The target is a DUF3310 domain-containing protein.

Target sequence: MMAELAAPATQGPQGPRKHAHYHKPCPYPSIDVYRVLELFNVVDPCIQHAVKKLLVAGGRGQKDITKDIQESIDTLIRWQEMRAEETR

Starting antibody Fv, numbered sequentially along each chain: VH: QVQLQQSGPRLVRPSQTLSLTCAISGDSLSRGVHYWSWIRQSPSRGLEWLGRTFALDSDLNKYAVSVESRITVNPDTSRNQFTLQLNSVTPEDTALYYCAREKGGRSGGVYFDYWGQGTLVTVSS VL: QSALTQPASVSGSPGQSITISCTGTSSDVRYFNYVHWYQQHPDKAPKVLLYEVNKRPSGVSSRFSGSKSGNTASLTISGLQAEDQADYHCQSRLRNNRLVFGGGTKLTVL

The two are predicted to dock like this:
């Protein structure tokens, strides 16, 4: 199962640990967008939706990057509105 | 005020499909800011999360491993409701079923802030 | 059974403080950063009591408090009252974004 995989390289204690929370161990030989969301612990549905759209922007339809960008903007605006509702 | 109103049969025969509906008032499924979940409760297993849907992107749906081969949770934005389908039921699926709104906090915690009234479903010959 | 373990029952007398524990027991819950608590009276749906370890929704008494140390979260009820007699459930998230509940704790007020 993991016999051919090397552990993700860990550099020396100082170099590769800048912004340590940007680095997640990945035991998988390949990953899709949903695995990225899991590895980085993204759980909010608005944020998940936006990150998914941004990571694959323009890759699905021939003309769709503008639409992917706009959908990401829309859901992030909705996220902001929800936070405003929560603070009164 | 958000309210979740459940409907569906209370008796289902083994091998059939259990179907429940959760109608939402005071919030809109199409807003696309919350997950919407089904949870069940039995004396032997306590509360058991079954799965969730996100109305704007079904790729974000997720199901408990114990039922993932048999379960579907679907939104119906036009009726502002979501459904549970659980296929091939057995008496072990007898439980009190709840729908609930699954809310994320600023720090990424996910919890259930509104619950339906509950539907006791018996699976029996 | 559950990746979150709770005692099956606890009891206390009016005015006392009691604590209910919730312990992650699987490697899948090592992302056990946030625990939520629900109170459930007989024949009622669960109701969120605490979220994100120690935050109280509006309307929940300050007698309810929460804490977390390592893989164990705790719900503390101070000044125990008869109406606190209920079932209490903890809930958290697995690393694959699936959710899990503890087995539940029946609190009896003596």
């Amino acid at each position: 199962m993991m016999a051919e995989l090397a552990a993700p390289a860990t550099q020396g204690p100082q170099g590769p640990r800048k912004h340590a929370h940007y680095h997640k161990p990945c035991p998988y030989p390949s990953i899709d967008v949903y695995r990225v969301l899991e590895l980085f612990n993204v759980v909010d549905p608005c944020i998940q939706h936006a990150v998914k759209k941004l990571l694959v922007a323009g890759g699905r339809g021939q003309k769709d990057i503008t639409k992917d960008i706009q959908e990401s903007i829309d859901t992030l605006i909705r996220w902001q509105e929800m936070r405003a509702e929560e603070t009164r | 005020q958000v309210q979740l109103q459940q409907s569906g049969p209370r008796l289902v025969r083994p091998s059939q499909t259990l179907s429940l509906t959760c109608a939402i008032s005071g919030d809109s499924l199409s807003r696309g800011v919350h997950y919407w979940s089904w949870i069940r409760q039995s004396p032997s297993r306590g509360l058991e999360w079954l799965g969730r849907t996100f109305a704007l992107d079904s790729d974000l749906n997720k199901y408990a491993v114990s039922v993932e081969s048999r379960i579907t949770v679907n939104p119906d934005t036009s009726r502002n409701q979501f459904t549970l389908q659980l296929n091939s039921v057995t008496p072990e699926d007898t439980a009190l079923y709840y729908c609930a709104r699954e809310k994320g906090g600023r720090s990424g915690g996910v919890y259930f802030d509104y619950w339906g009234q509950g539907t006791l479903v018996t699976v029996s010959s | 059974q559950s990746a979150l373990t709770q005692p099956a029952s606890v009891s206390g007398s009016p005015g006392q403080s009691i604590t209910i524990s919730c312990t992650g027991t699987s490697s899948d819950v090592r992302y056990f950063n946030y625990v939520h608590w629900y109170q459930q009276h007989p024949d009622k749906a669960p109701k969120v009591l605490l979220y994100e370890v120690n935050k109280r929704p509006s309307g929940v008494s300050s007698r309810f408090s929460g804490s977390k140390s390592g893989n164990t979260a705790s719900l503390t009820i101070s000044g125990l009252q008869a109406e606190d007699q209920a079932d209490y459930h903890c809930q958290s998230r697995l690393r694959n974004n699936r959710l899990v509940f503890g087995g539940g704790t029946k609190l009896t007020v003596l």

All structures and binding effects described here are computed predictions, not laboratory measurements.

## Design 1: H:Y35

Swapping Y to F at position H:35, in the heavy chain's CDR-H1, improves the modelled interface. The tyrosine rests against target P45 and hydrogen-bonds to Q48; phenylalanine keeps the proline contact and gives up the bond. In this setting the ring seems to be the useful part, and the hydroxyl may not repay the cost of shedding water. This design becomes the parent.

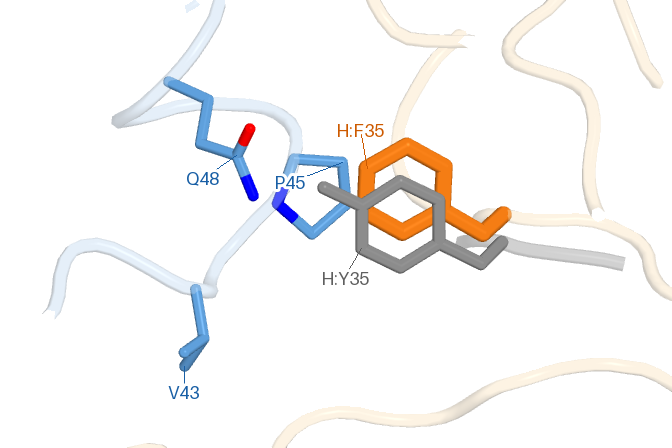
Y to F at H:35 beside target V43, P45 and Q48, with the old side chain gray, the new one orange and target residues blue. These views use one predicted model apiece and draw its polar contacts as dashes; some don't hold up in repeat predictions, and the text doesn't count them.

## Design 2: H:V33, H:K103 and L:R30

Together, V to I at position H:33, K to V at position H:103 and R to S at light-chain position L:30 leave the modelled interface about level. Isoleucine keeps target M82 but loses C46 and R78. The salt bridge from H:103 to target E86 disappears, as do the glancing contacts from L:30 to target E38 and N41. These losses do not explain the even result, and the parent stays.

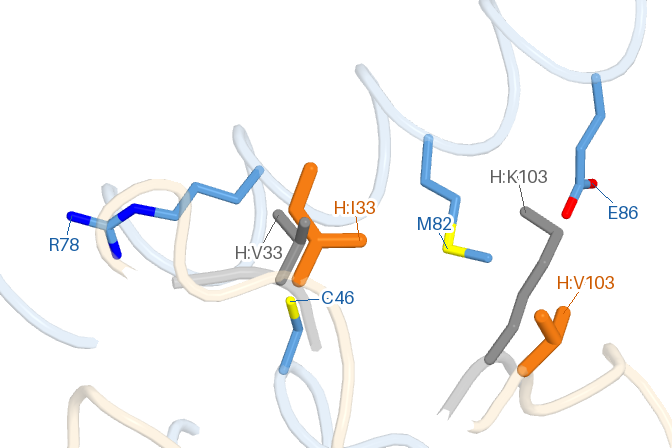
V to I at H:33 and K to V at H:103, with target C46, R78, M82 and E86.

## Design 3: H:F35

With F to I at position H:35, the modelled interface deteriorates sharply. Phenylalanine lies against target P45, whereas the variant cannot be placed reliably on the target. Isoleucine is also hydrophobic, so shape is the likely problem: a branched side chain offers proline no flat face. The parent keeps its ring.

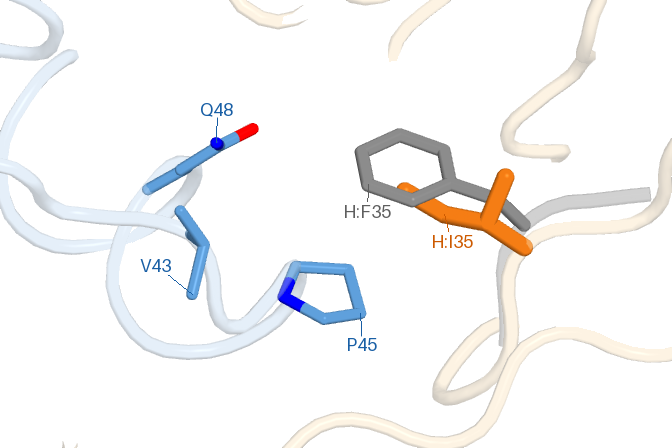
F to I at H:35, with target V43, P45 and Q48.

## Design 4: H:V33, H:D57 and L:R95

This design combines V to L at position H:33, D to I at position H:57 and R to L at position L:95, and the modelled interface deteriorates badly. In the parent, H:V33 meets target C46, R78 and M82, H:D57 forms a salt bridge with target K52, and L:R95 grazes target Y28 and E38. The variant has no dependable pose and is dropped. Removing the acid is a plausible cause, but the swaps cannot be separated.

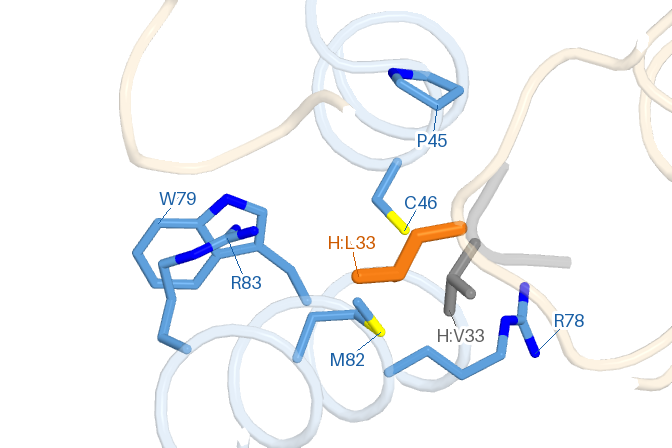
V to L at H:33, overlaid on the parent's pose, among target residues including C46, R78 and M82.

## Design 5: H:G108

The modelled interface holds steady after G to A at position H:108, in CDR-H3. Both residues only brush target V43, so the added methyl group appears to be tolerated without burying anything useful. The swap is not kept.

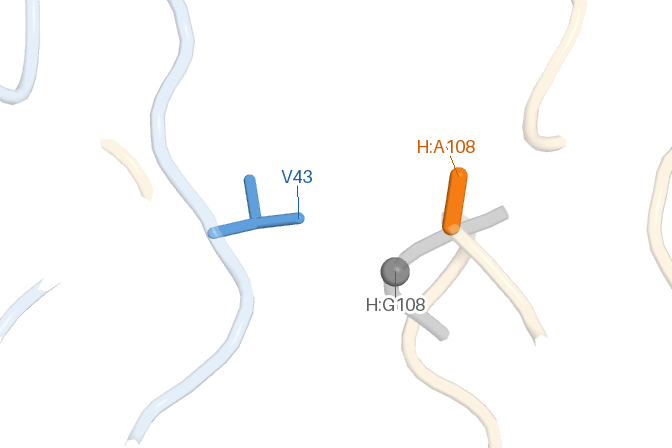
G to A at H:108, next to target V43.

## Design 6: L:R95

R to S at position L:95 makes little difference to the modelled interface. This CDR-L3 arginine skims target Y28 and E38, and serine retains only the faint E38 contact. Elsewhere, H:K103 settles against target E86. The long, positive side chain at L:95 seems to contribute little, and the parent is unchanged.

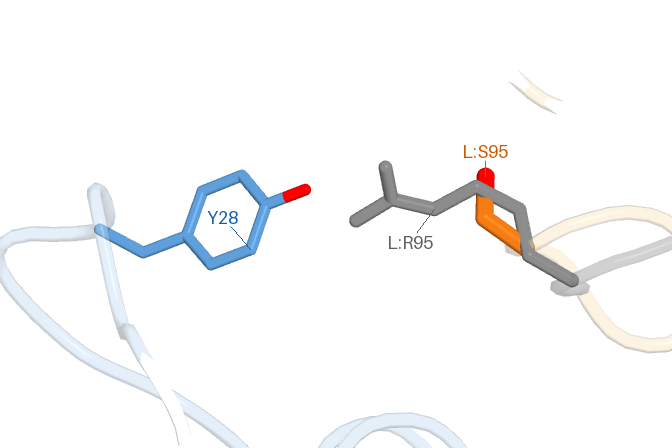
R to S at L:95, with target Y28.

## Design 7: L:N96

After N to D at position L:96, the modelled interface is much the same. Amide and acid alike sit at the fringe of target E38. Two neighbouring acids could repel, but the contact is probably too loose for that to matter. The parent retains asparagine.

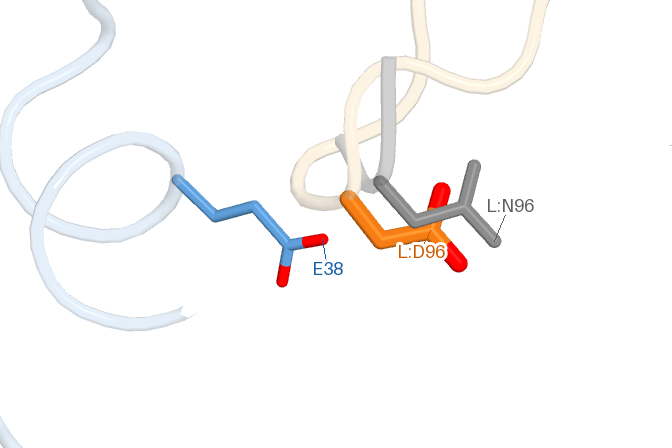
N to D at L:96, near target E38.

## Design 8: H:D57

A large deterioration of the modelled interface follows D to Y at position H:57. This CDR-H2 aspartate sits against target H49 and K52 and pairs with the lysine's charge; with tyrosine, no trustworthy pose emerges. As a single swap, this supports the suspicion from design 4 that the site needs a small acid, although lost charge and added bulk could both contribute. Aspartate stays.

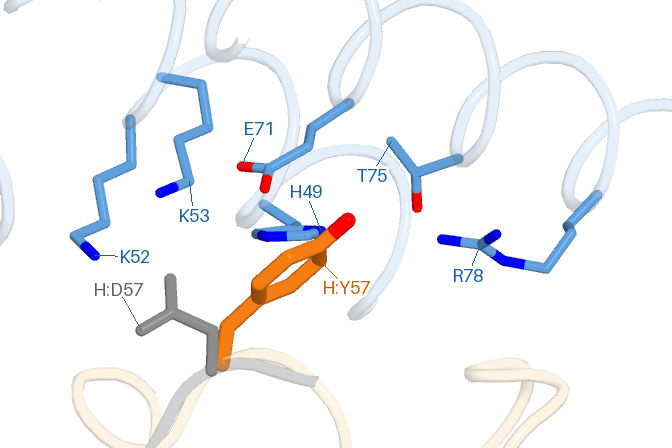
D to Y at H:57, overlaid on the parent's pose, with target residues including H49, K52 and K53.

## Design 9: L:R93

Swapping R to I at position L:93 improves the modelled interface greatly. Arginine hydrogen-bonds to target N41 and leans on V43, while isoleucine keeps just the V43 contact. A compact hydrophobic side chain plausibly suits that valine better than a flexible, charged one.

The heavy chain gains too: H:L56 meets target H49, H:K103 lies against target E86, and H:G104 makes a backbone hydrogen bond to target R83. That suggests the whole Fv seats a little differently. This design is the new parent.

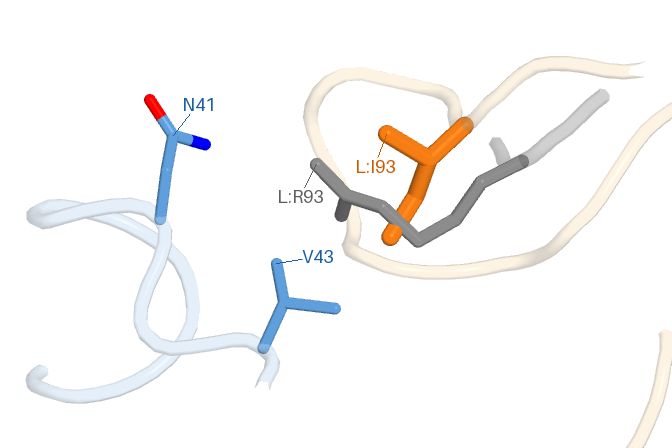
R to I at L:93, with target N41 and V43.

## Design 10: H:V33

The modelled interface deteriorates with V to E at position H:33. Glutamate keeps valine's contacts with target R78 and M82, but loses C46 and comes close to E81. Nearby, H:R31 loses its salt bridge to target E85. Repulsion from this acidic stretch of the target is a reasonable explanation, and the swap is discarded.

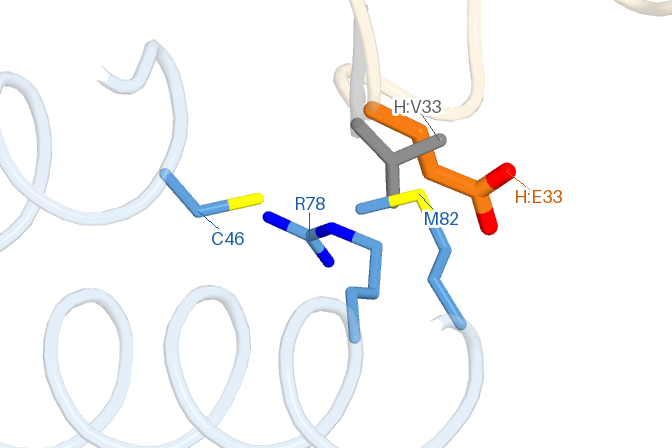
V to E at H:33, with target C46, R78 and M82.

## Design 11: H:F54

F to S at position H:54 causes the modelled interface to deteriorate. The CDR-H2 ring spans target P45 and H49, whereas serine offers only a hydrogen bond to H49. H:F35, H:L60 and H:V110 pick up contacts, but H:R31 loses its bonds to target R78 and E85. A small polar group apparently cannot replace the surface the ring covers, so phenylalanine remains.

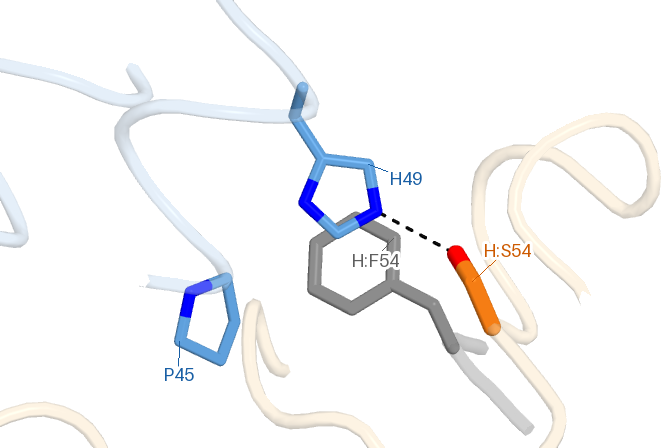
F to S at H:54, with target P45 and H49.

## Design 12: H:F35

On swapping F to A at position H:35, the modelled interface deteriorates. In this parent the ring contacts target P45 and Q48, and alanine scarcely reaches P45. New interactions appear, including a salt bridge from L:R98 to target E38, but they seem not to make up for the missing ring. The parent stands.

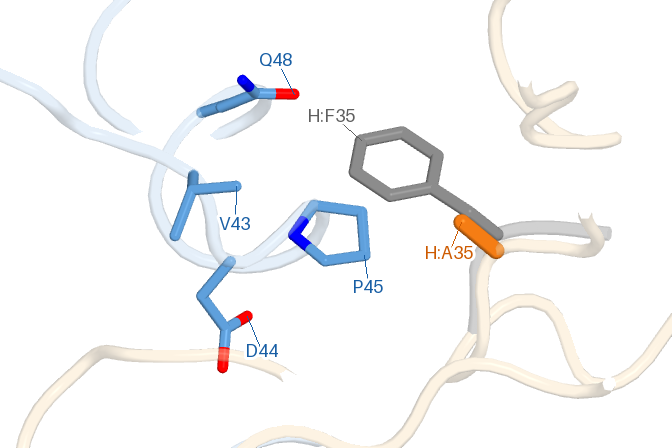
F to A at H:35, with target V43, D44, P45 and Q48.

## Design 13: L:S27

S to V at position L:27 leaves the modelled interface essentially unchanged. Neither residue makes a lasting contact with the target, which probably explains why this CDR-L1 site is indifferent to the swap. It is not carried forward.

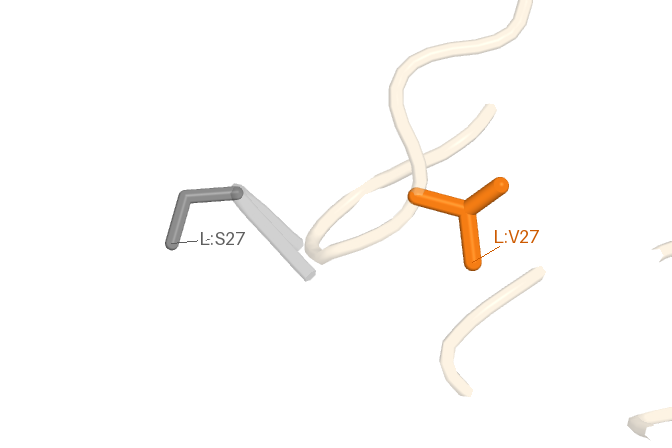
S to V at L:27, with the parent overlaid on the new pose and no target residue near enough to draw.

## Design 14: H:G104

With G to Y at position H:104, the modelled interface stays about where it was. Glycine's backbone hydrogen bond to target R83 gives way to tyrosine contacts with target D44 and P45. Meanwhile H:L56 leaves target H49, and H:K103 loses its packing against target E86. Gains and losses appear to cancel, and the parent keeps glycine.

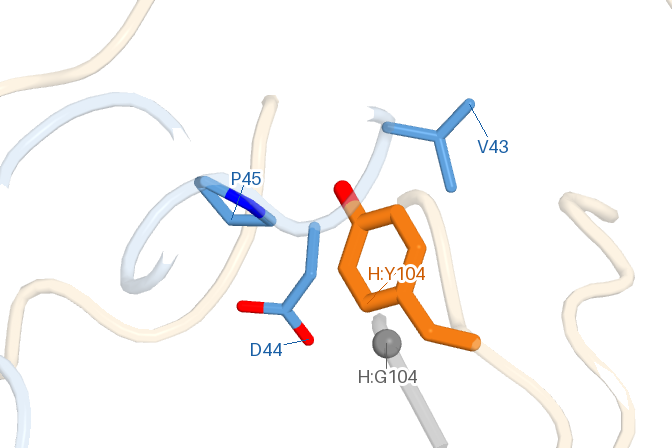
G to Y at H:104, with target V43, D44 and P45.

## Design 15: H:G32

G to Y at position H:32 makes the modelled interface deteriorate severely. Glycine lies just within reach of target C46, T75 and R78. Tyrosine rests on R78, and L:N97 gains a contact with target E38, so the contacts alone do not explain the result. CDR-H1 may need glycine's small size or backbone freedom here. The swap is rejected.

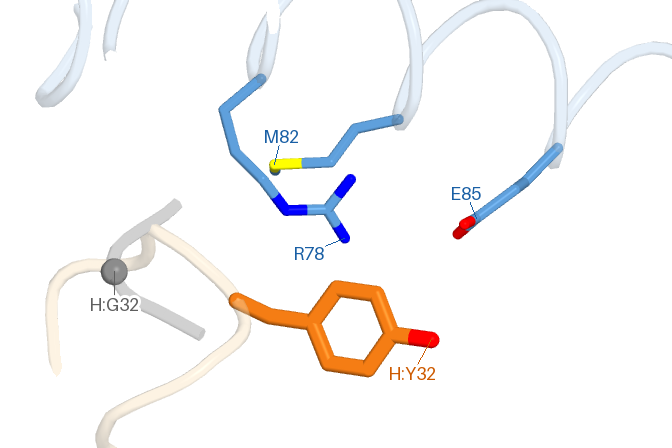
G to Y at H:32, with the parent overlaid on the new pose beside target R78, M82 and E85.

## Design 16: H:R31, H:F35 and H:G109

Combining R to N at position H:31, F to G at position H:35 and G to K at position H:109 brings a steep deterioration of the modelled interface. In the parent, H:R31 bonds to target R78 and E85, H:F35 covers target P45 and Q48, and H:G109 grazes target V43. The variant finds no convincing placement and is set aside. Losing the ring fits designs 3 and 12, though either other swap may add to the damage.

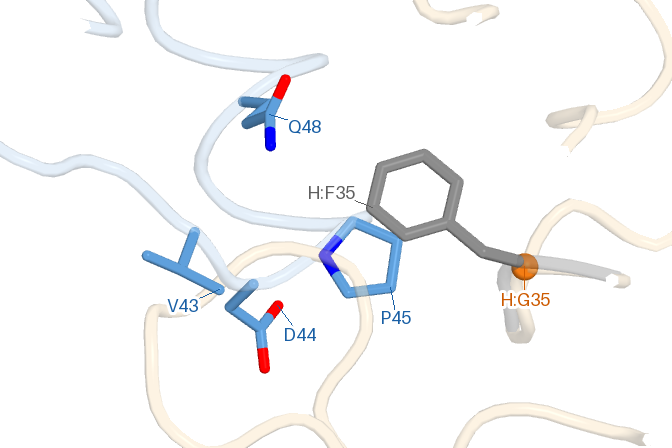
F to G at H:35, overlaid on the parent's pose, with target V43, D44, P45 and Q48.

## Design 17: H:V33, H:F35 and L:R95

With V to G at position H:33, F to Y at position H:35 and R to N at position L:95, the modelled interface improves. Glycine only skims target C46, R78 and M82, where valine was packed, along with P45. Tyrosine lies against target D44 and P45 and hydrogen-bonds to both Q48 and the V43 backbone. L:N95 preserves arginine's backbone hydrogen bond to target N41. Elsewhere, H:L60 gains target K52 and L:N97 gains target V43, while H:R31 trades its backbone bond to target R78 for packing.

Tyrosine fares worse than phenylalanine in design 1, so its surroundings may matter: perhaps a smaller H:33 lets the hydroxyl reach the target backbone. No variant isolates any of these swaps in this parent, so the credit belongs to the set. All three are carried forward.

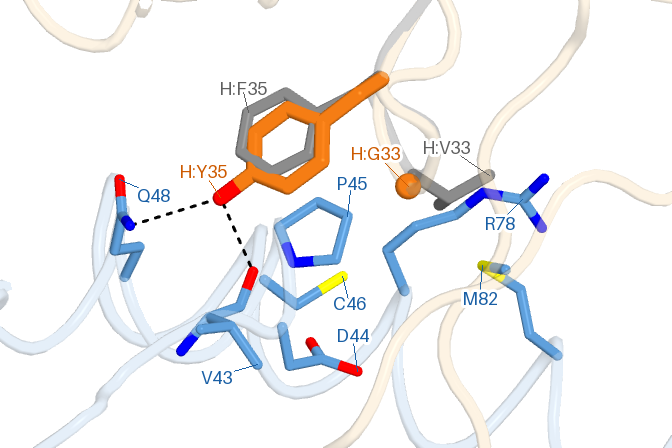
F to Y at H:35 and V to G at H:33, with target residues including V43, P45, Q48 and M82.

## Design 18: H:V110

V to I at position H:110 has no clear effect on the modelled interface. Valine lightly touches target V43, D44 and P45, and isoleucine does the same with V43 and P45. H:K103 regains packing against target E86 while L:N97 loses target V43, apparently an even exchange. The parent is retained.

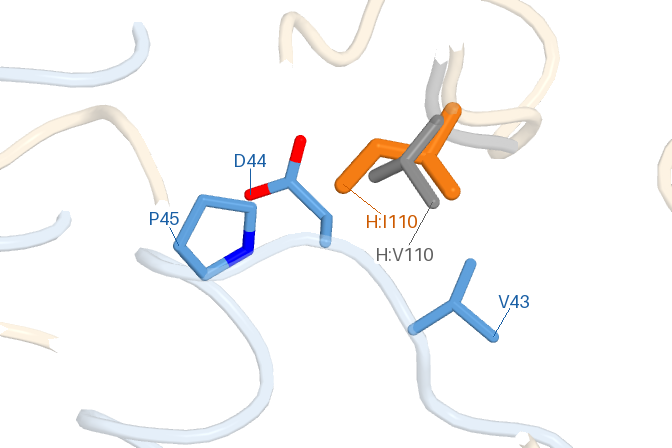
V to I at H:110, with target V43, D44 and P45.

## What the target wants

Design 17 is the best overall, with a confidently predicted interface that is greatly improved over the start. Its net swaps are V to G at position H:33, R to I at position L:93 and R to N at position L:95.

Final sequence: VH: QVQLQQSGPRLVRPSQTLSLTCAISGDSLSRGGHYWSWIRQSPSRGLEWLGRTFALDSDLNKYAVSVESRITVNPDTSRNQFTLQLNSVTPEDTALYYCAREKGGRSGGVYFDYWGQGTLVTVSS VL: QSALTQPASVSGSPGQSITISCTGTSSDVRYFNYVHWYQQHPDKAPKVLLYEVNKRPSGVSSRFSGSKSGNTASLTISGLQAEDQADYHCQSILNNNRLVFGGGTKLTVL

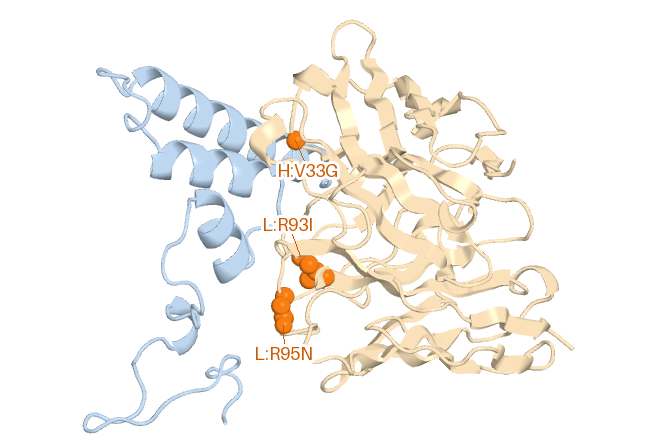
The final complex, with the target pale blue, the binder pale orange and side chains that differ from the start as orange spheres.

The predictions favor aromatic rings at H:35 and H:54, around target P45, Q48 and H49. Either phenylalanine or tyrosine can serve at H:35, with the preference apparently depending on context. They also favor a small acid at H:57, which joins H:D59 in pairing with target K52, and a compact hydrophobic residue at L:93 against target V43. In the final model, H:L56 and H:L60 extend the packing around target H49, while L:N95 and L:N97 hydrogen-bond to target N41.

CDR-H1 does best with glycine at H:32 and accepts glycine at H:33 in the final combination. Loosely engaged sites such as H:108, H:110 and L:96 show little response to the swaps tried. For predicted binding, the things to avoid are removing either ring, replacing the H:57 acid with a bulky neutral residue, crowding H:32, and placing a negative charge at H:33 near target E81.